Side-chain choices in a minibinder against a DUF2188 protein

The target is a DUF2188 domain-containing protein from Burkholderiales, possibly one domain of a longer chain.

Target sequence: MTVRYSFATRRGTFHIIPTRDGRWHAVFNDQSLGSYHTPAQAADDLAMGTTFSPGFDTSVLGISDDIGDWDRHPIAL

Starting minibinder, 80 residues: SNRRFVVRYEDRPGNKFLSVRAVDEDISIIILADGDAVFFRNGEPKGFADLEAVARERAPESEAIADLIEEARKQYALVQ

Here is the predicted structure of the unmutated complex.
């Protein structure tokens, strides 16, 4: 099963995207903000503002630290 | 091609990626640390595969996408 997660904010939509090496990337537009062992860890860091920086503070955008609140999408193959 | 591309490359522990965006068309490809590629149109991810699989699926859609992919191939080769 292949899924990605998304969370919309006033600055745009953040994505958490799996890779074949078993990791998960926090992604905004065309920039990776870091890789994580689980999607929950990526959501945590986005909510706390502790990813690699997209050029603004993500901690003030209302991003949920609970991956269960994120929109879940199948990835087309 | 005279398309304007923006290229980003990061190679730091925990953050390795190459991205190429065709500015006027708002299409882009990000290539992640393991070689997985994601094609974006208007900020939305539309495909997930290695670069050549994305190329096979998407390049026929338009000249802009074909040009983006060729630039991504060029930039990826430069950082190998």
């Amino acid at each position: 099963m292949t899924v990605r997660y998304s969370f919309a904010t006033r600055r745009g939509t953040f994505h958490i995207i799996p890779t074949r090496d078993g990791r998960w990337h926090a992604v905004f537009n065309d920039q990776s903000l870091g890789s994580y062992h689980t999607p929950a860890q990526a959501a945590d860091d986005l909510a706390m503002g502790t990813t690699f920086s997209p050029g603004f503070d993500t901690s003030v955008l209302g991003i949920s630290d609970d991956i269960g609140d994120w929109d879940r999408h199948p990835i087309a193959l | 091609s005279n398309r304007r591309f923006v290229v980003r490359y990061e190679d730091r522990p925990g953050n390795k990626f190459l991205s190429v965006r065709a500015v006027d068309e708002d299409i882009s490809i990000i290539i992640l640390a393991d070689g997985d590629a994601v094609f974006f149109r208007n900020g939305e991810p539309k495909g997930f595969a290695d670069l050549e699989a994305v190329a096979r699926e998407r390049a026929p859609e338009s000249e802009a996408i074909a040009d983006l992919i060729e630039e991504a191939r060029k930039q990826y080769a430069l950082v190998q």

The site lies mostly on the target's strands. It includes nonpolar I17 and V27 and polar T19, H25, Q31 and S32, while loops supply R20, D21, D30 and F52. All structures and outcomes here are computed predictions, untested by experiment. Every replacement is made in the binder, and each variant is compared with the reference, the best design so far.

1. The first replacement is L to R at position 32, where leucine rests against target T19 and H25. Per the model, it greatly impairs recognition of the target. The binder can no longer be placed reliably, which suggests that this patch accommodates a long, charged side chain poorly.

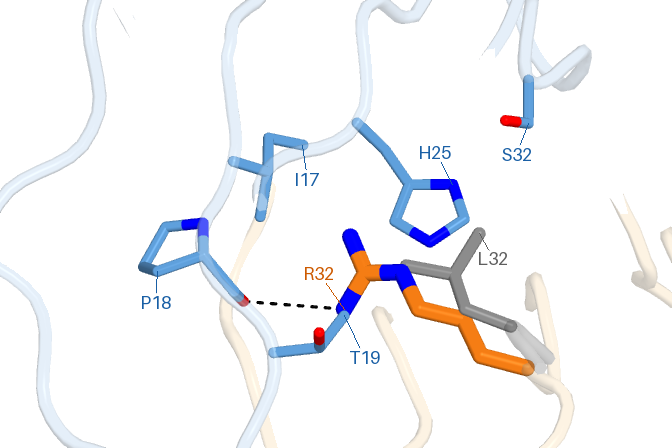
L to R at position 32 near target T19 and H25, with the old side chain gray, the new one orange and target residues blue. Only one of the repeated predictions is pictured each time, with dashes for its possible hydrogen bonds; only those that persist from model to model count as bonds in the text.

2. The binder is altered by F to W at position 17, whose ring lies against target Q31 and S32. Its predicted grip loosens. Tryptophan keeps both contacts and hydrogen-bonds to the target S32 backbone, but despite gains elsewhere, binder G14 loses its backbone bond to target S35, and binder L32 and D34 leave target T19. The larger ring may displace its neighbors.

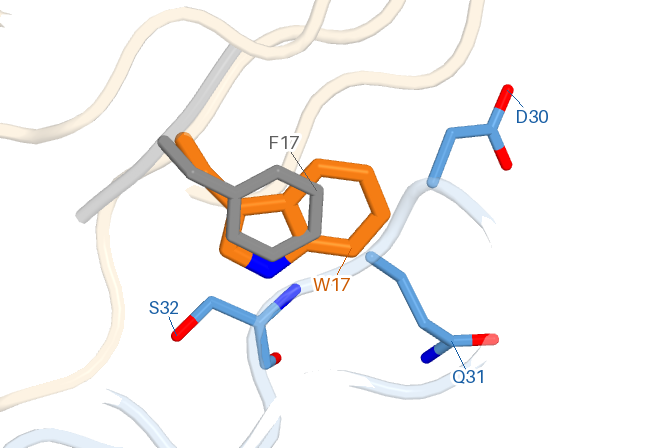
F to W at position 17, with target D30, Q31 and S32.

3. Next is P to D at position 45, where proline touches target R4 and H15. When this is modeled, the complex is destabilized. Aspartate makes a salt bridge to target R4 and a hydrogen bond to target H15, so the contacts do not readily explain the result. Perhaps these bonds fail to repay the cost of stripping water from a carboxylate.

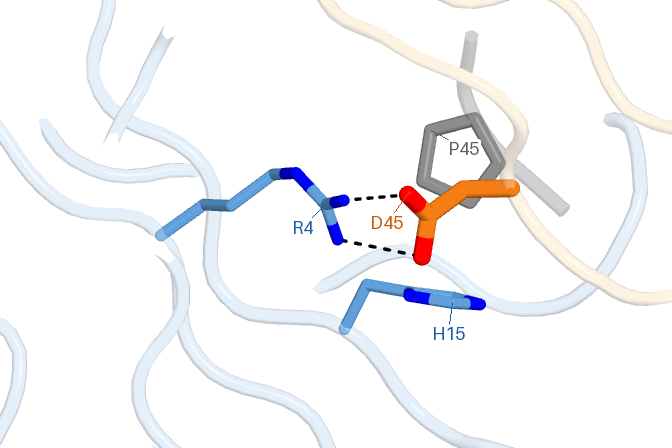
P to D at position 45, with target R4 and H15.

4. L to E at position 32 puts an acid in place of the leucine on target T19 and H25. This renders the binder far less sticky in the prediction. No dependable arrangement emerges, as with arginine, so the sign of the charge seems not to be the issue.

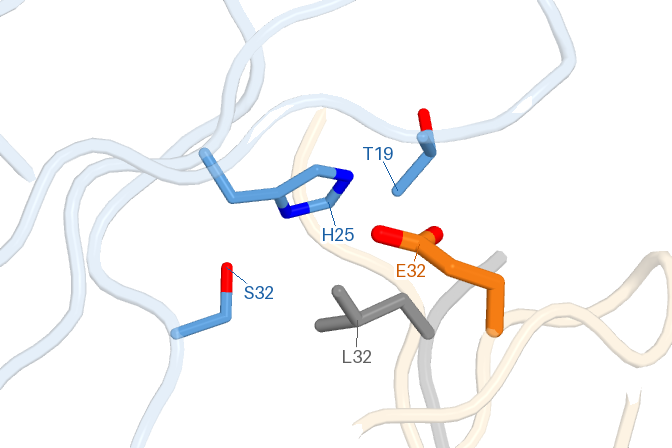
L to E at position 32, with target T19, H25 and S32.

5. D to T at position 36 replaces a strand aspartate that touches target T19 and holds target R20 by a salt bridge and a bond to its backbone. Predicted binding is much stronger, and this variant becomes the reference. Threonine keeps the T19 contact and the backbone bond, while binder D50 now pairs with target R20, and binder E44 with target R4. Threonine's preference for strands may help, with the lost salt bridge made up elsewhere.

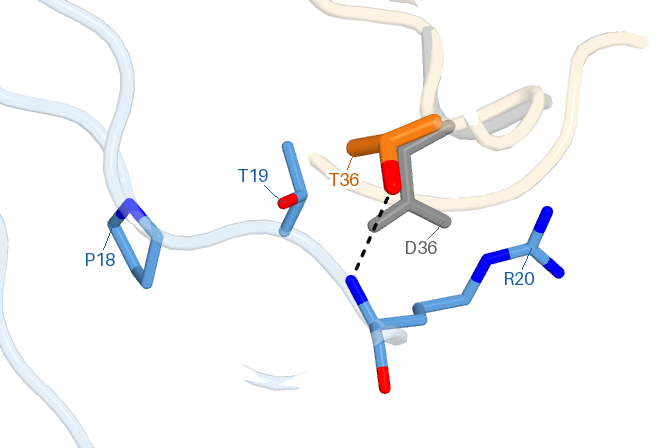
D to T at position 36, with target P18, T19 and R20.

6. Two replacements come together: R to F at position 12, which touches target F52, and I to L at position 30, which touches target Q31 and S32. They shift computed binding favorably, and both are carried forward. Phenylalanine meets target F52, and leucine settles against target V27 and D30. Better nonpolar pairing is a plausible reason, though neither replacement can be credited alone.

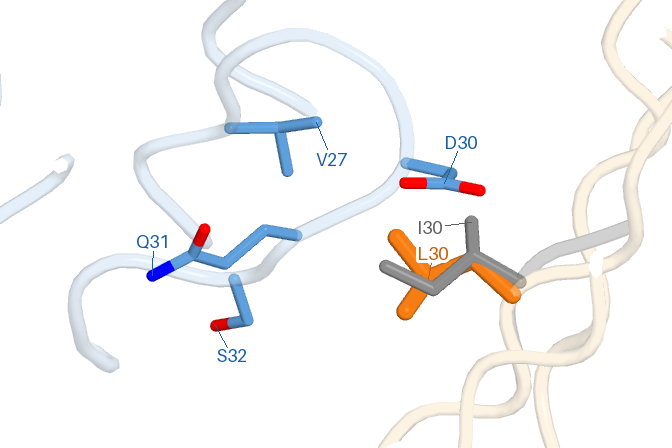
I to L at position 30, with target V27, D30, Q31 and S32.

7. L to K at position 32 again replaces the leucine against target T19 and H25. Per the model, recognition suffers greatly. Lysine still touches both residues, although binder R8 loses its hydrogen bond to target Q31. Contact alone is apparently insufficient, and partly burying a charge may be the cost shared by all three replacements here.

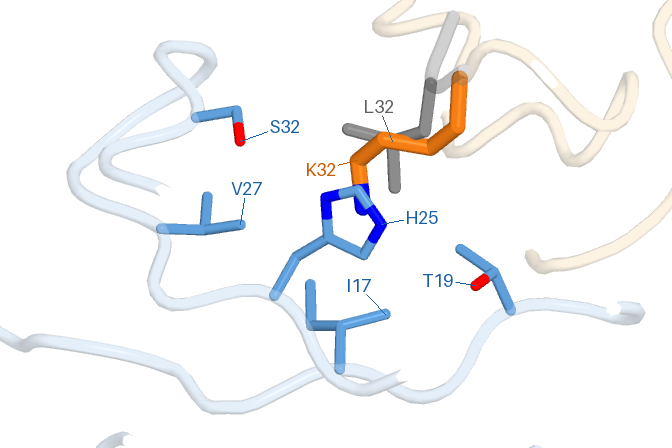
L to K at position 32, with target I17, T19, H25 and V27.

8. The binder is altered by E to N at position 44, where glutamate only grazes target T13 and H15. Its modeled grip is much looser. Asparagine finds no lasting contact, the binder shifts, and hydrogen bonds to target Q31, G34 and S35 disappear. The local contacts do not explain so large an effect.

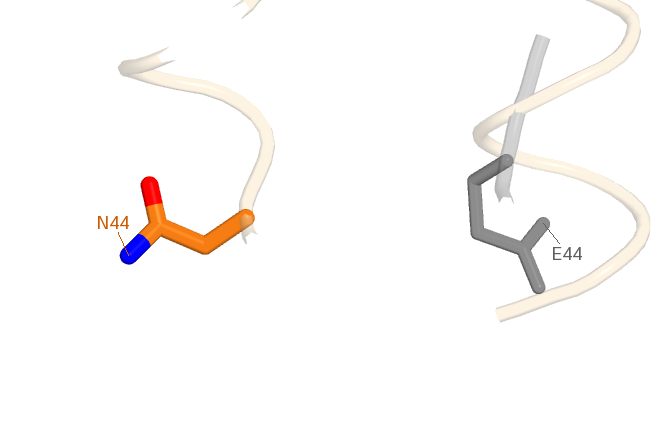
E to N at position 44, with the reference binder overlaid on the variant's pose.

9. F to I at position 17 exchanges the ring on target Q31 and S32 for a branched aliphatic group. The modeled complex is severely destabilized. The binder's placement becomes uncertain, possibly because a side chain that branches right beside the backbone fits poorly here.

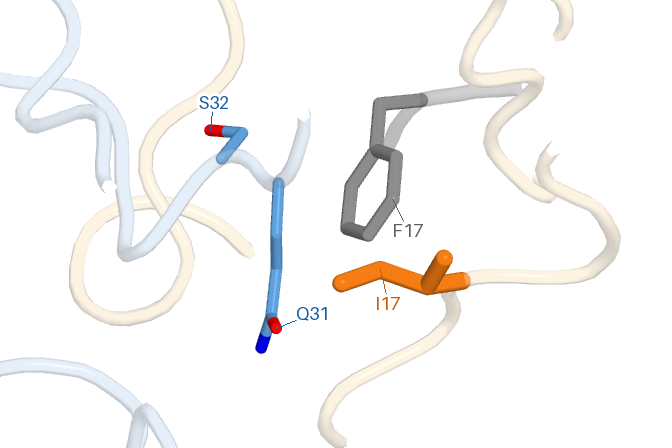
F to I at position 17, overlaid on the reference pose, with target Q31 and S32.

10. S to H at position 28 replaces a serine that touches and hydrogen-bonds to target D30. The binder is predicted to be about as sticky as before, and the reference stays. Histidine still touches target D30 and bonds to the target N29 backbone, but binder N15 loses two hydrogen bonds and binder F12 leaves target F52. Gains and losses may cancel.

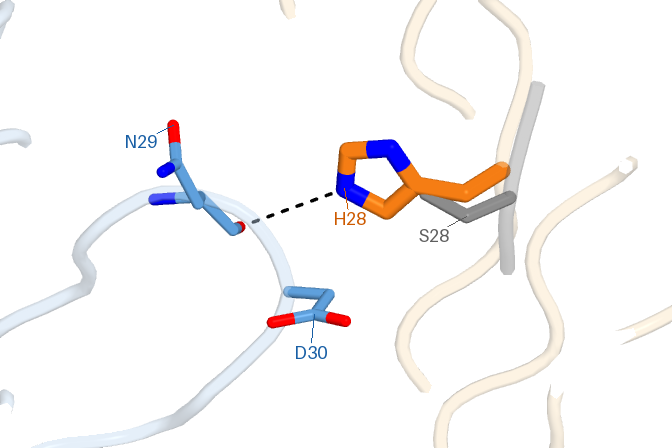
S to H at position 28, with target N29 and D30.

11. This variant combines G to T at position 14, whose backbone bonds to that of target S35, with L to R at position 30, which lies on target V27 and D30. Expected binding is far weaker, and no trustworthy geometry results. The loop may need glycine's flexibility, or arginine may suit target V27 poorly; the effects cannot be separated.

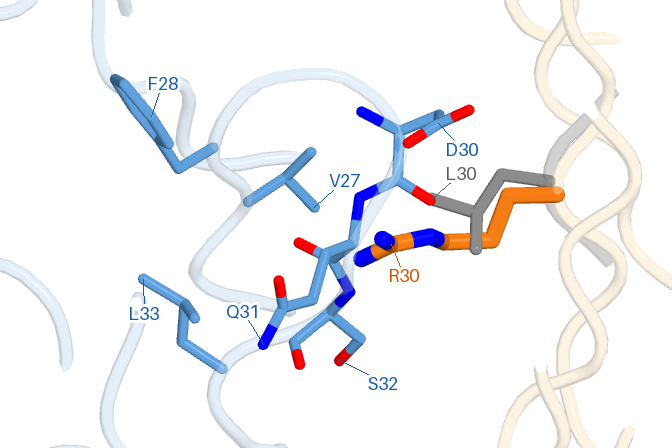
L to R at position 30, overlaid on the reference pose, with target V27, D30, Q31 and S32.

12. F to Y at position 17 adds a hydroxyl to the ring against target Q31 and S32. It leaves predicted binding about where it was and is not kept. Tyrosine makes the same contacts, probably because its ring matches phenylalanine's in size.

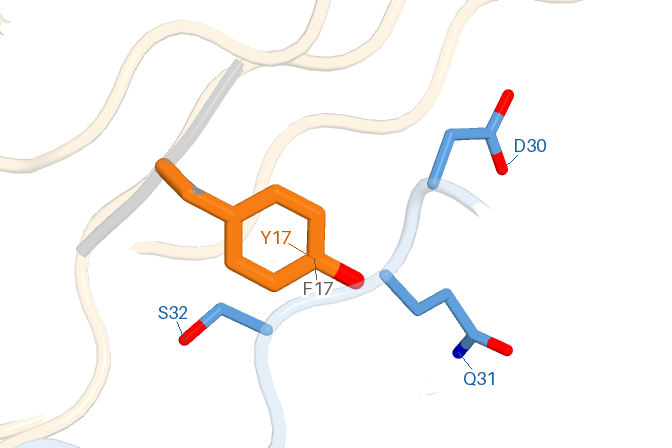
F to Y at position 17, with target D30, Q31 and S32.

13. N to R at position 15 accompanies D to S at position 34. The asparagine hydrogen-bonds to target S32 and G34 and touches target F52; the aspartate bonds to the backbone of target R20 and D21. Per the model, the pair impairs recognition. Arginine keeps only the F52 contact and a bond to the S32 backbone, while serine merely touches D21. Lost hydrogen bonds at either position could be responsible.

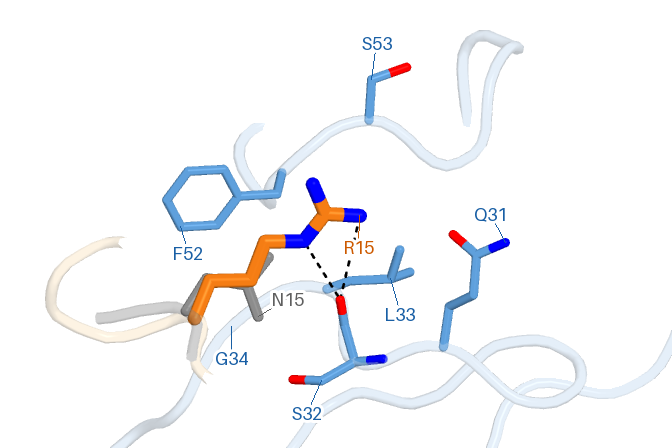
N to R at position 15, with target S32, G34 and F52.

14. The binder is altered by D to R at position 34 and T to Q at position 36, both of which touch target T19 and bond to the target R20 backbone. Its computed grip loosens sharply, leaving no reliable placement. Although arginine removes a like-charge pairing with target D21, either longer side chain may disrupt the close fit to this loop.

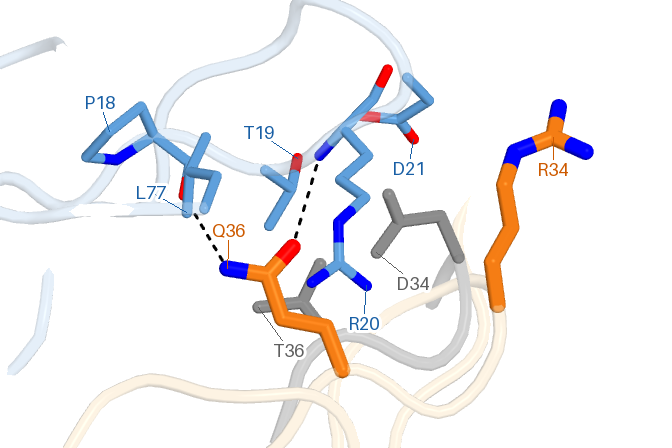
D to R at position 34 and T to Q at position 36, with target T19, R20 and D21.

15. G to V at position 47 adds a side chain where a strand glycine makes no consistent contact. The modeled complex is stabilized, and this variant becomes the reference. Valine nestles against target I17, I75 and L77, taking over the first two from binder F48, and the backbone of binder A49 bonds to target R20. A strand-favoring nonpolar residue probably suits this hydrophobic patch.

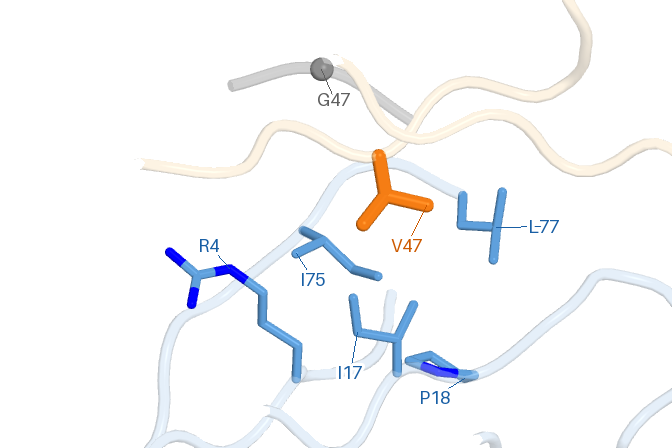
G to V at position 47, with target I17, I75 and L77.

16. F to D at position 17 swaps the ring on target Q31 and S32 for a small acid. This renders the binder about equally sticky in the prediction, and the reference stays. Aspartate touches target S32 and bonds to its backbone, which may offset the lost ring contact.

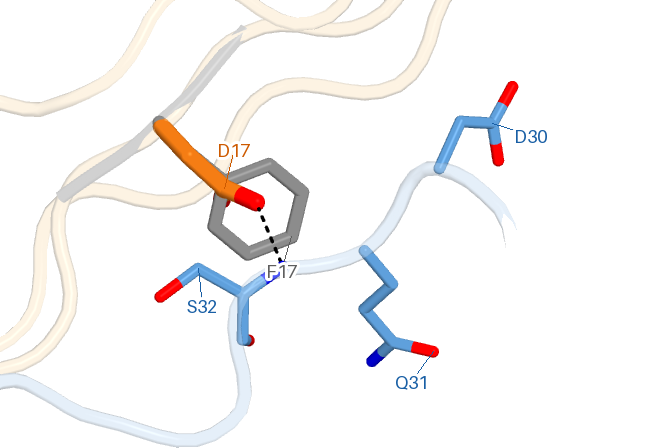
F to D at position 17, with target D30, Q31 and S32.

The best design overall is variant 15, which carries F12, L30, T36 and V47. Its interface is modeled with confidence, and it is predicted to bind far better than the start.

Final sequence: SNRRFVVRYEDFPGNKFLSVRAVDEDISILILADGTAVFFRNGEPKVFADLEAVARERAPESEAIADLIEEARKQYALVQ

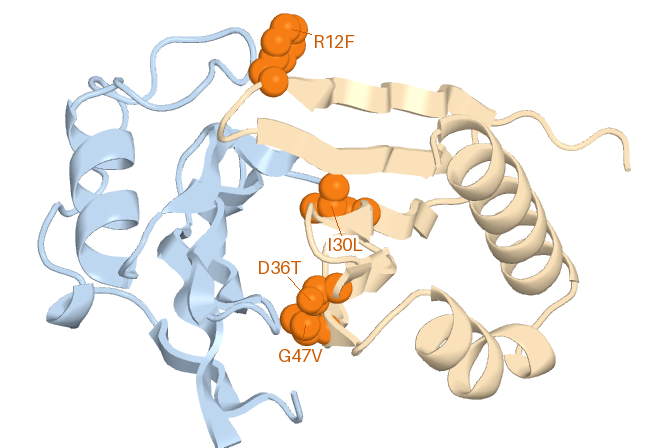
The final complex, with the target pale blue, the binder pale orange and side chains that differ from the start as orange spheres.

The predictions favor nonpolar side chains on the binder's strands: leucine at 32 against target T19 and H25, and valine at 47 against target I17, I75 and L77. Phenylalanine at 12 and leucine at 30, facing target F52 and V27, are favored as a pair. Threonine suits position 36, beside the target R20 backbone. Binder G14, N15 and D34 also bond to the target's backbone and seem worth keeping, although each is changed only alongside another replacement. Position 17 accepts phenylalanine, tyrosine or aspartate.

The predictions disfavor charge of either sign at 32, tryptophan or isoleucine at 17, asparagine at 44, aspartate at 45, and arginine at 34 together with glutamine at 36.